Designing an antibody Fv against Rap guanine nucleotide exchange factor 2

The starting design is an antibody Fv with no reliably predicted position on its target, the Ras-associating domain of human Rap guanine nucleotide exchange factor 2. All structures and binding outcomes here are computed, not measured.

Target: PDQVLRVFKADQQSRYIMISKDTTAKEVVIQAIREFAVTATPDQYSLCEVSVTPEGVIKQRRLPDQLSKLADRIQLSGRYYLKNNME

Starting design: VH: QVQLVQSGAEVKKPGASVKVSCKAFGYTFTKYLMHWVRQAPGQGLEWVGWIFTPNSVANYAQKFQGRVTMTRDTSISTAYMELSRLRSDDTAVYYCARDDEDHPDNDIWGQGTMVTVSS VL: DIQMTQSPSSVSASVGDRVTIACRASESYIFDFNWYQQRPGKAPQLLIYADDTLESGVPSRFSGSGSGTDFTLTINSLQPEDFATYYCQQDLQNRWTFGGGTKLEIK

The two are predicted to dock like this:
């Protein structure tokens, strides 16, 4: 079923991106670039998953472009960021 | 000016349903989630759920799953929350609220709709 | 679902006092921890977002702090307009959880 993923950028602005079970991290990046009106190619950015371990340690993970089934991950993770690959 | 205007107070009997409306002004209705939050008299805030207005995808708090339905009419920029099989402890003020794009958390709330369930 | 435990449930204080309100989340993966102020008969208003950032127009006597599961709202030098009910709130991928509230009453 369709879900909504809230995607942030570094300045804490966010956009809501429609996802389905087949939507990939790359497709989210493409849509997020459009929604934020960022002047860039999709290859310059990744979808970054930010979470906190039970011990309170913050983890950041750049998601592979082909990763799908993002809705299943939302309940296990804290936030999603559009992150410049060179940062 | 950005504003959310809700429908008027409702008095219902147990077992009935109520449908509260929330009309948006001053922003692009179809770009945001609309949240619903209720507050029983003298009690705290309780999140009911959200609807994503472009496509009607909704997510409800577990407590309300099976009794609440959130819908919208994009032609009139209006969101709705319908609560069925009402009981006396559903008596509350029901608020709609939208996120602010420039802040992660929402600070645009409707004025509230009092729903009273009494025999 | 995440549980939010807010304490105290009420506090009686005088103008000029310092008040501290605590909130604890049941799980430690919270990035958006917010505080709301609600005056009687009014909708809630955002006071602090992203743990410790004051909303525009909120006086500097308000501050938020905390991390992980334990968060605190502090009001220094209470003013008459601060007597209201305060709620902590967390936002986890659009699912909201509120604390039980703290009613701040004038002594």
């Amino acid at each position: 079923p369709d879900q909504v993923l809230r995607v942030f950028k570094a300045d804490q602005q966010s956009r809501y991106i429609m996802i389905s079970k087949d939507t990939t991290a790359k497709e989210v990046v493409i849509q997020a670039i459009r929604e934020f009106a960022v002047t860039a190619t999709p290859d310059q950015y990744s979808l970054c998953e930010v979470s906190v371990t039970p011990e309170g340690v913050i983890k950041q993970r750049r998601l592979p472009d082909q990763l799908s089934k993002l809705a299943d991950r939302i309940q296990l993770s804290g936030r999603y960021y559009l992150k410049n690959n060179m940062e | 000016q950005v504003q959310l205007v809700q429908s008027g107070a409702e008095v219902k009997k147990p077992g009935a349903s109520v449908k509260v409306s929330c009309k948006a002004f001053g922003y692009t209705f179809t770009k945001y989630l609309m949240h619903w939050v209720r507050q029983a008299p003298g009690q705290g805030l309780e999140w009911v759920g959200w609807i994503f207005t472009p496509n009607s995808v909704a997510n409800y708090a577990q407590k309300f799953q099976g009794r609440v339905t959130m819908t919208r009419d994009t032609s009139i920029s209006t969101a709705y929350m319908e609560l069925s099989r009402l009981r006396s402890d559903d008596t509350a003020v029901y608020y709609c609220a939208r996120d602010d794009e420039d802040h992660p958390d929402n600070d645009i709330w409707g004025q509230g709709t009092m729903v009273t369930v009494s025999s | 679902d995440i549980q939010m435990t807010q304490s105290p449930s009420s506090v009686s204080a005088s103008v000029g006092d310092r008040v501290t309100i605590a909130c604890r989340a049941s799980e430690s993966y919270i990035f958006d921890f917010n505080w709301y102020q609600q005056r009687p008969g009014k909708a809630p208003q955002l006071l602090i977002y992203a743990d410790d950032t004051l909303e525009s127009g909120v006086p500097s006597r308000f501050s938020g702090s905390g991390s992980g599961t334990d968060f605190t709202l502090t009001i220094n030098s209470l003013q008459p307009e601060d007597f209201a009910t305060y709620y902590c709130q967390q936002d986890l991928q659009n699912r909201w959880t509120f604390g039980g509230g703290t009613k701040l009453e004038i002594k």

Numbering is sequential along each chain, and binder residues are marked VH or VL. Each trial alters the baseline, the best design so far.

Trial 1. VH His103, in CDR-H3, has no assignable contacts. Is His103Tyr harmful or helpful? Prediction: Neither; the design fares just as poorly. The Fv still has no settled position, and histidine stays.

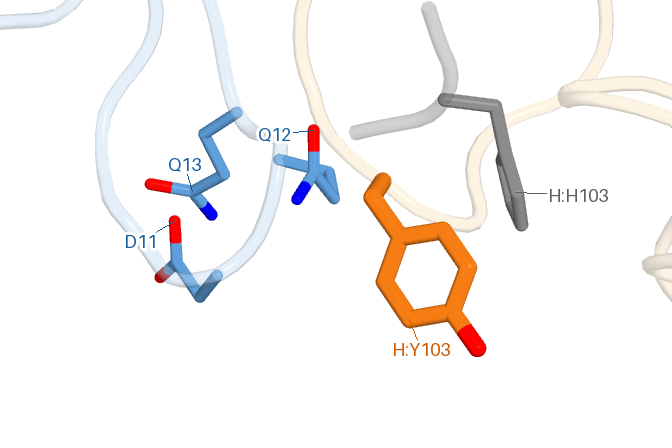
VH His103Tyr, with the old side chain gray, the new one orange, and target Asp11, Gln12 and Gln13 blue. The close-ups each come from a single predicted structure, whose polar contacts are dashed; the text goes by what most predictions agree on, which may be fewer bonds.

Trial 2. VL Gln93, in CDR-L3, also lacks a defined partner. Does Gln93Thr weaken binding, as a colleague thinks? Prediction: No, binding is comparably poor. Placement remains uncertain, and the mutation is dropped.

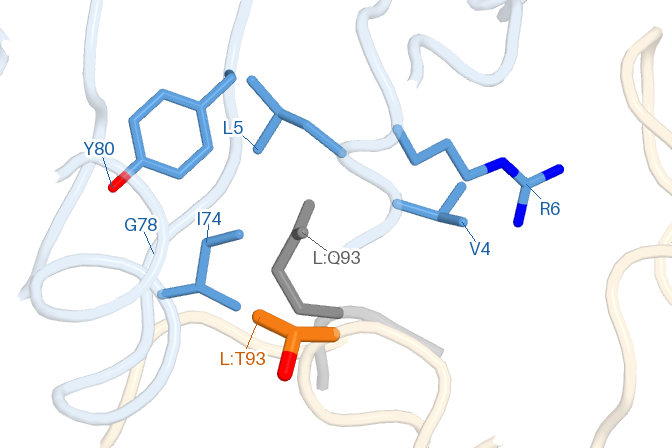
VL Gln93Thr with target Arg6, Ile74 and Tyr80.

Trial 3. VH Leu33, in CDR-H1, has no established contacts. Would a Leu33Glu variant bind better or worse? Prediction: Neither, it is equally poor. The added charge yields no clear binding mode, so leucine remains.

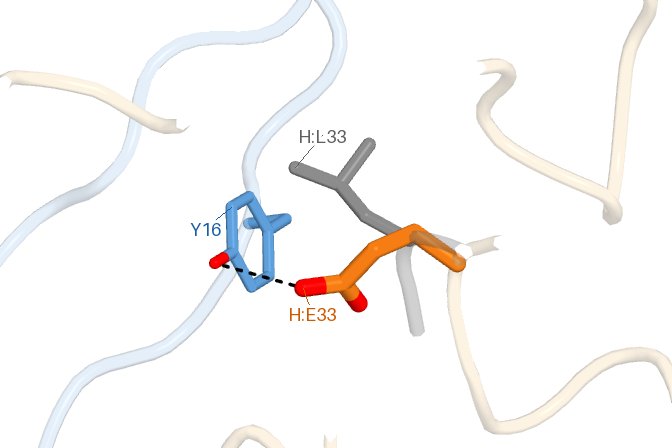
VH Leu33Glu with target Tyr16.

Trial 4. VH Pro104, in CDR-H3, has no identifiable partner. What is the expected outcome of Pro104Gly? Prediction: Likely improved. The Fv now takes a defined position, although glycine makes no consistent target contact. Removing proline's backbone constraint may let neighboring residues reach the target. The mutation is kept.

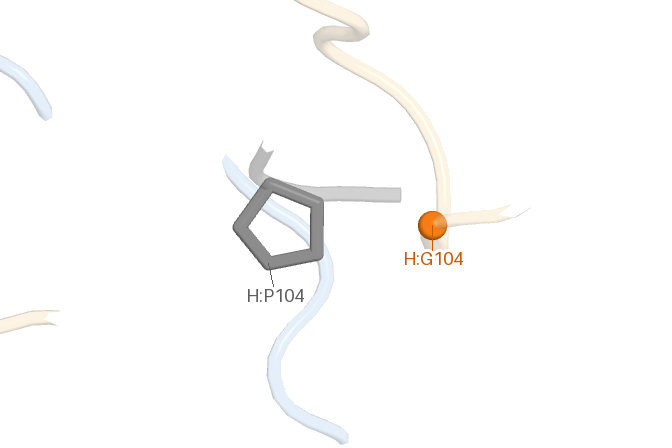
VH Pro104Gly, with the old binder superimposed on the new pose and no target residue near enough to draw.

Trial 5. VL Gln93 now rests against target Ile74. True or false: Gln93Asn strengthens binding. Prediction: False; binding is essentially unchanged. The shorter amide hydrogen-bonds to the backbone of target Ile74 and Leu76, while VL Asp91 loses its salt bridge to target Arg6. Gains and losses may cancel, and glutamine stays.

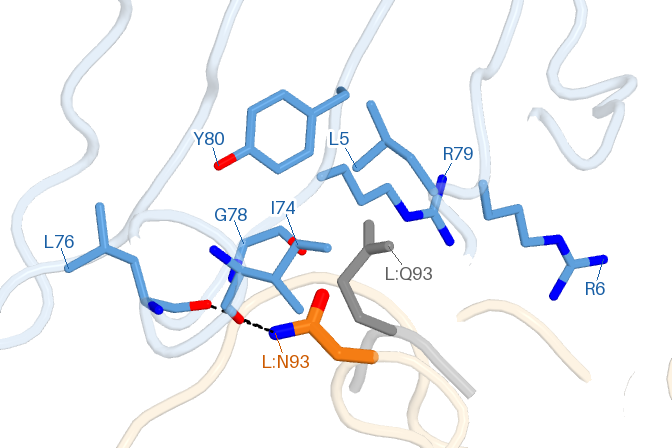
VL Gln93Asn with target Arg6, Ile74 and Leu76.

Trial 6. With VL Gln93 still against target Ile74, does Gln93Thr help or harm this baseline? Prediction: Harmful. The Fv can no longer be placed reliably. Threonine, branched near the backbone and lacking an amide, may fit less well than glutamine or asparagine. The baseline stands.

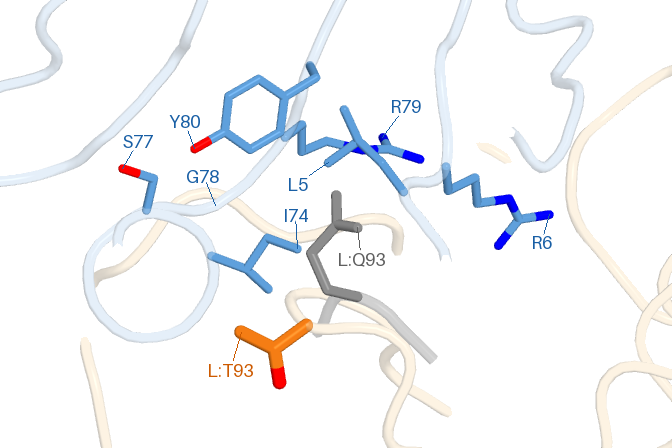
VL Gln93Thr with target Ile74, Gly78 and Tyr80.

Trial 7. VL Ile30, in CDR-L1, contacts target Val50, Ser51, Val52 and Arg79. Does Ile30Leu bind more poorly, as a colleague suggests? Prediction: No, binding is comparable. Leucine retains target Val50 and Arg79, apparently enough for this largely hydrophobic patch. The mutation is not adopted.

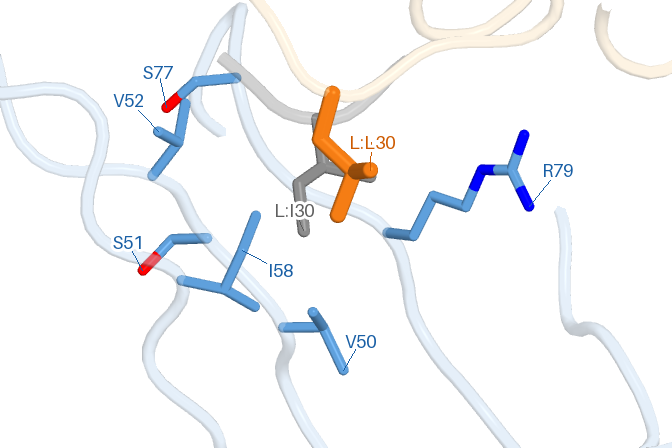
VL Ile30Leu with target Val50, Val52 and Arg79.

Trial 8. VH Glu101, in CDR-H3, hydrogen-bonds to target Ser14 and the Tyr16 backbone, and lies against Arg15 and Tyr16. VL Phe31, in CDR-L1, grazes target Arg79. Does a variant carrying both VH Glu101Pro and VL Phe31Asn bind the target more or less tightly than the baseline? Prediction: Neither, it is about the same. The proline backbone hydrogen-bonds to target Arg6 and Ser14, and the asparagine backbone to target Arg79. Salt bridges from VH Asp99 to target Arg6 and VL Asp32 to target Arg79 disappear, perhaps offsetting the gains. The pair is set aside.

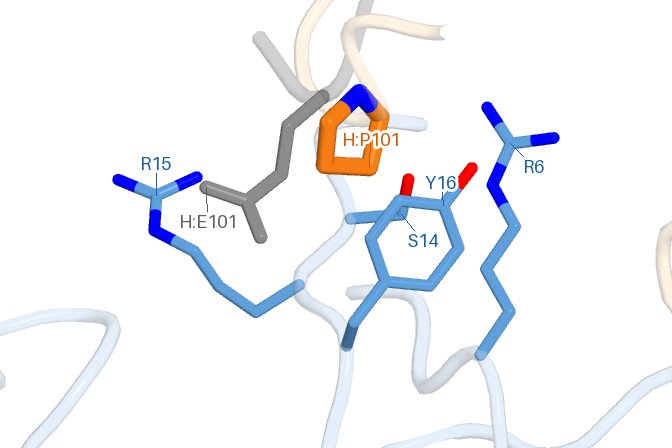
VH Glu101Pro with target Arg6, Ser14, Arg15 and Tyr16.

Trial 9. VH Glu101 still lies along target Ser14 to Tyr16. What is expected of Glu101Pro alone? Prediction: Likely improved. Proline nestles against that stretch, its backbone hydrogen-bonding to target Arg6 and Ser14. Its ring may hold the loop in a suitable shape, outweighing the lost VH Asp99 salt bridge. It joins the baseline.

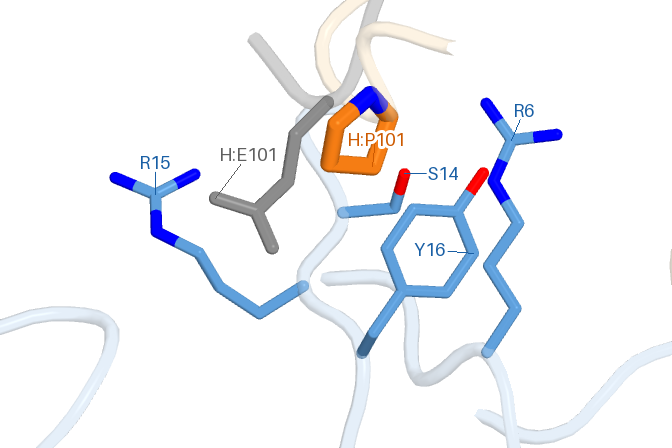
VH Glu101Pro with target Arg6 and Ser14 to Tyr16.

Trial 10. VL Ile30 now touches target Val50, Ser51, Val52, Ile58 and Arg79. True or false: Ile30Phe strengthens binding. Prediction: False; binding gets weaker. The complex loses its defined arrangement, leaving no contacts to explain why. Isoleucine stays.

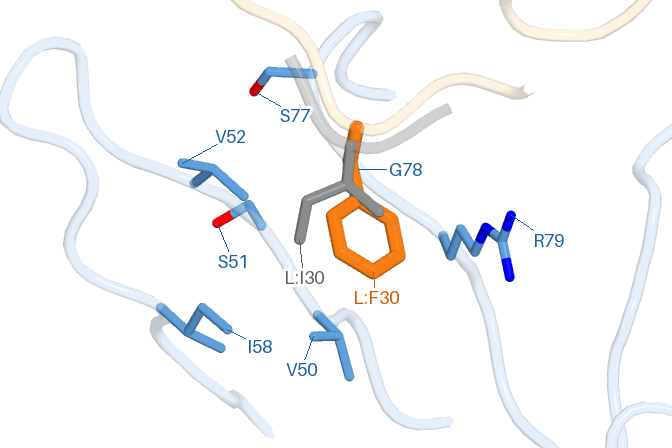
VL Ile30Phe with target Val50, Val52, Ile58 and Arg79.

Trial 11. VL Ile30 covers that same patch, while VL Asn94, in CDR-L3, brushes target Val4, Arg6 and Tyr16. Are Ile30Phe and Asn94Leu together harmful or helpful? Prediction: Helpful, by a large margin. Phenylalanine sits against target Val50, Val52, Ile58 and Arg79, leucine against target Arg6 and Tyr16, and VH Asp99 regains its salt bridge. Since Ile30Phe alone is unfavorable, leucine may anchor an arrangement that accommodates the ring, though Asn94Leu is untested by itself. Both carry forward.

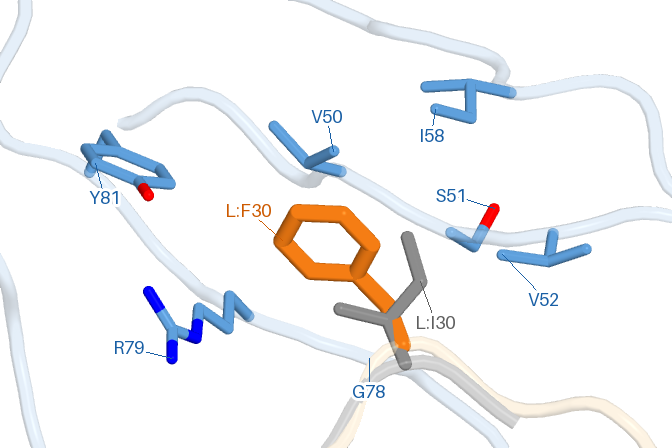
VL Ile30Phe with target Val50, Val52, Ile58 and Tyr81.

Trial 12. VL Gln93 now leans on target Arg6 and hydrogen-bonds to its backbone. Does Gln93Thr weaken binding here, as a colleague thinks? Prediction: Yes, greatly. Threonine touches target Ile74 instead, and VH Asp99 and Asp100 lose their bonds to target Arg6. Glutamine's reach probably supports this network, and it is retained.

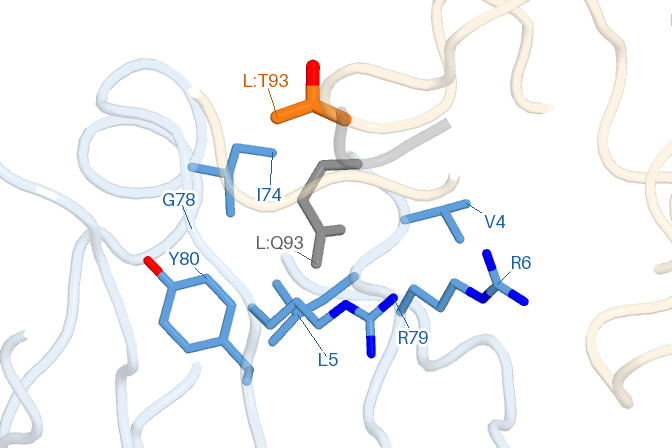
VL Gln93Thr with target Val4, Arg6 and Ile74.

Trial 13. VH Asp102, in CDR-H3, contacts target Gln13 and forms a salt bridge with target Arg15. Would an Asp102Gly variant bind better or worse? Prediction: Slightly better. Glycine only skims target Gln12, Gln13 and Ser14, so the contacts do not explain the gain. The mutation is kept.

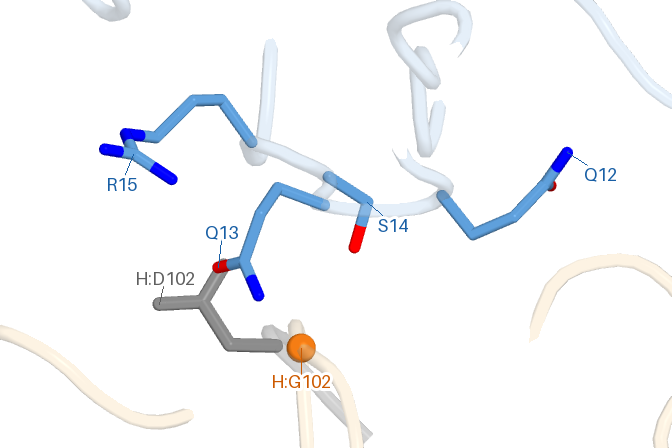
VH Asp102Gly with target Gln12 to Arg15.

Trial 14. VL Leu92, in CDR-L3, lies against target Gly78. What is the expected outcome of Leu92Ser? Prediction: Likely impaired. Serine hydrogen-bonds to target Ser77, but VH Phe52 loses contact with target Met18, and VL Phe30 with target Ile58. New polar bonds seem not to repay the lost hydrophobic packing. Leucine remains.

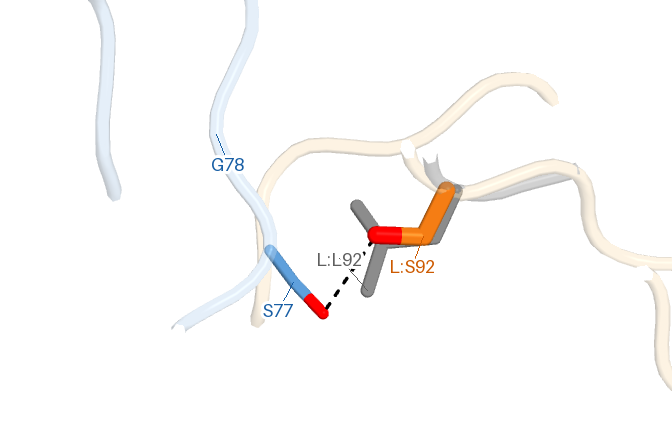
VL Leu92Ser with target Ser77 and Gly78.

Trial 15. VL Phe31 now has no persistent target contact. True or false: Phe31Asn strengthens binding. Prediction: True, binding improves. Asparagine rests against target Arg79, and both its backbone and that of VL Phe30 hydrogen-bond to this arginine. The smaller side chain may let the loop settle closer, although the neutral pair in trial 8 suggests that the benefit depends on context. The mutation is adopted.

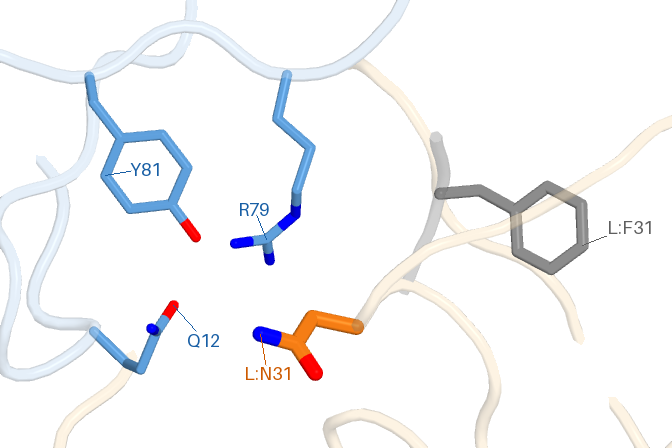
VL Phe31Asn with target Gln12, Arg79 and Tyr81, the old binder superimposed on the new pose.

The best design combines VH Glu101Pro, Asp102Gly and Pro104Gly with VL Ile30Phe, Phe31Asn and Asn94Leu. It is predicted to bind far better than the start, through a confidently modelled interface.

Final design: VH: QVQLVQSGAEVKKPGASVKVSCKAFGYTFTKYLMHWVRQAPGQGLEWVGWIFTPNSVANYAQKFQGRVTMTRDTSISTAYMELSRLRSDDTAVYYCARDDPGHGDNDIWGQGTMVTVSS VL: DIQMTQSPSSVSASVGDRVTIACRASESYFNDFNWYQQRPGKAPQLLIYADDTLESGVPSRFSGSGSGTDFTLTINSLQPEDFATYYCQQDLQLRWTFGGGTKLEIK

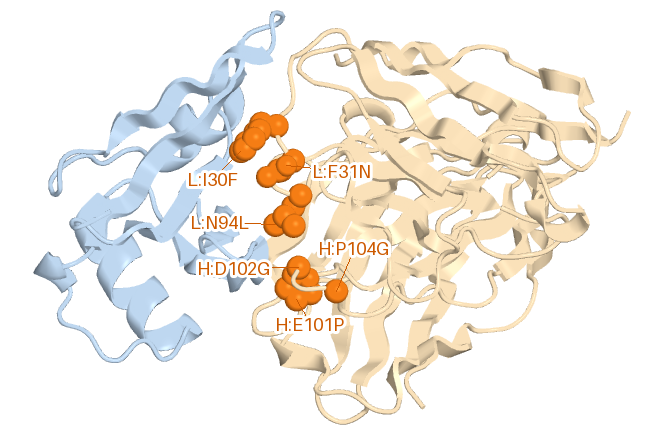
The final complex, with the target pale blue, the binder pale orange and the mutated side chains as orange spheres.

The predictions favor a binder that engages two regions. Around target Arg6, Ser14 and Tyr16, they favor an acidic VH Asp99, a rigid VH Pro101, an amide at VL 93 and a hydrophobic VL Leu94, with aromatic VH Trp50 and Phe52 covering nearby target Val4. Glycine suits VH 104 and, marginally, VH 102.

Around target Val50, Val52, Ile58 and Arg79, they favor a hydrophobic side chain at VL 30, a small polar VL Asn31, an acidic VL Asp32 and a nonpolar VL Leu92. They argue against threonine at VL 93, serine at VL 92, and phenylalanine at VL 30 unless VL Leu94 accompanies it.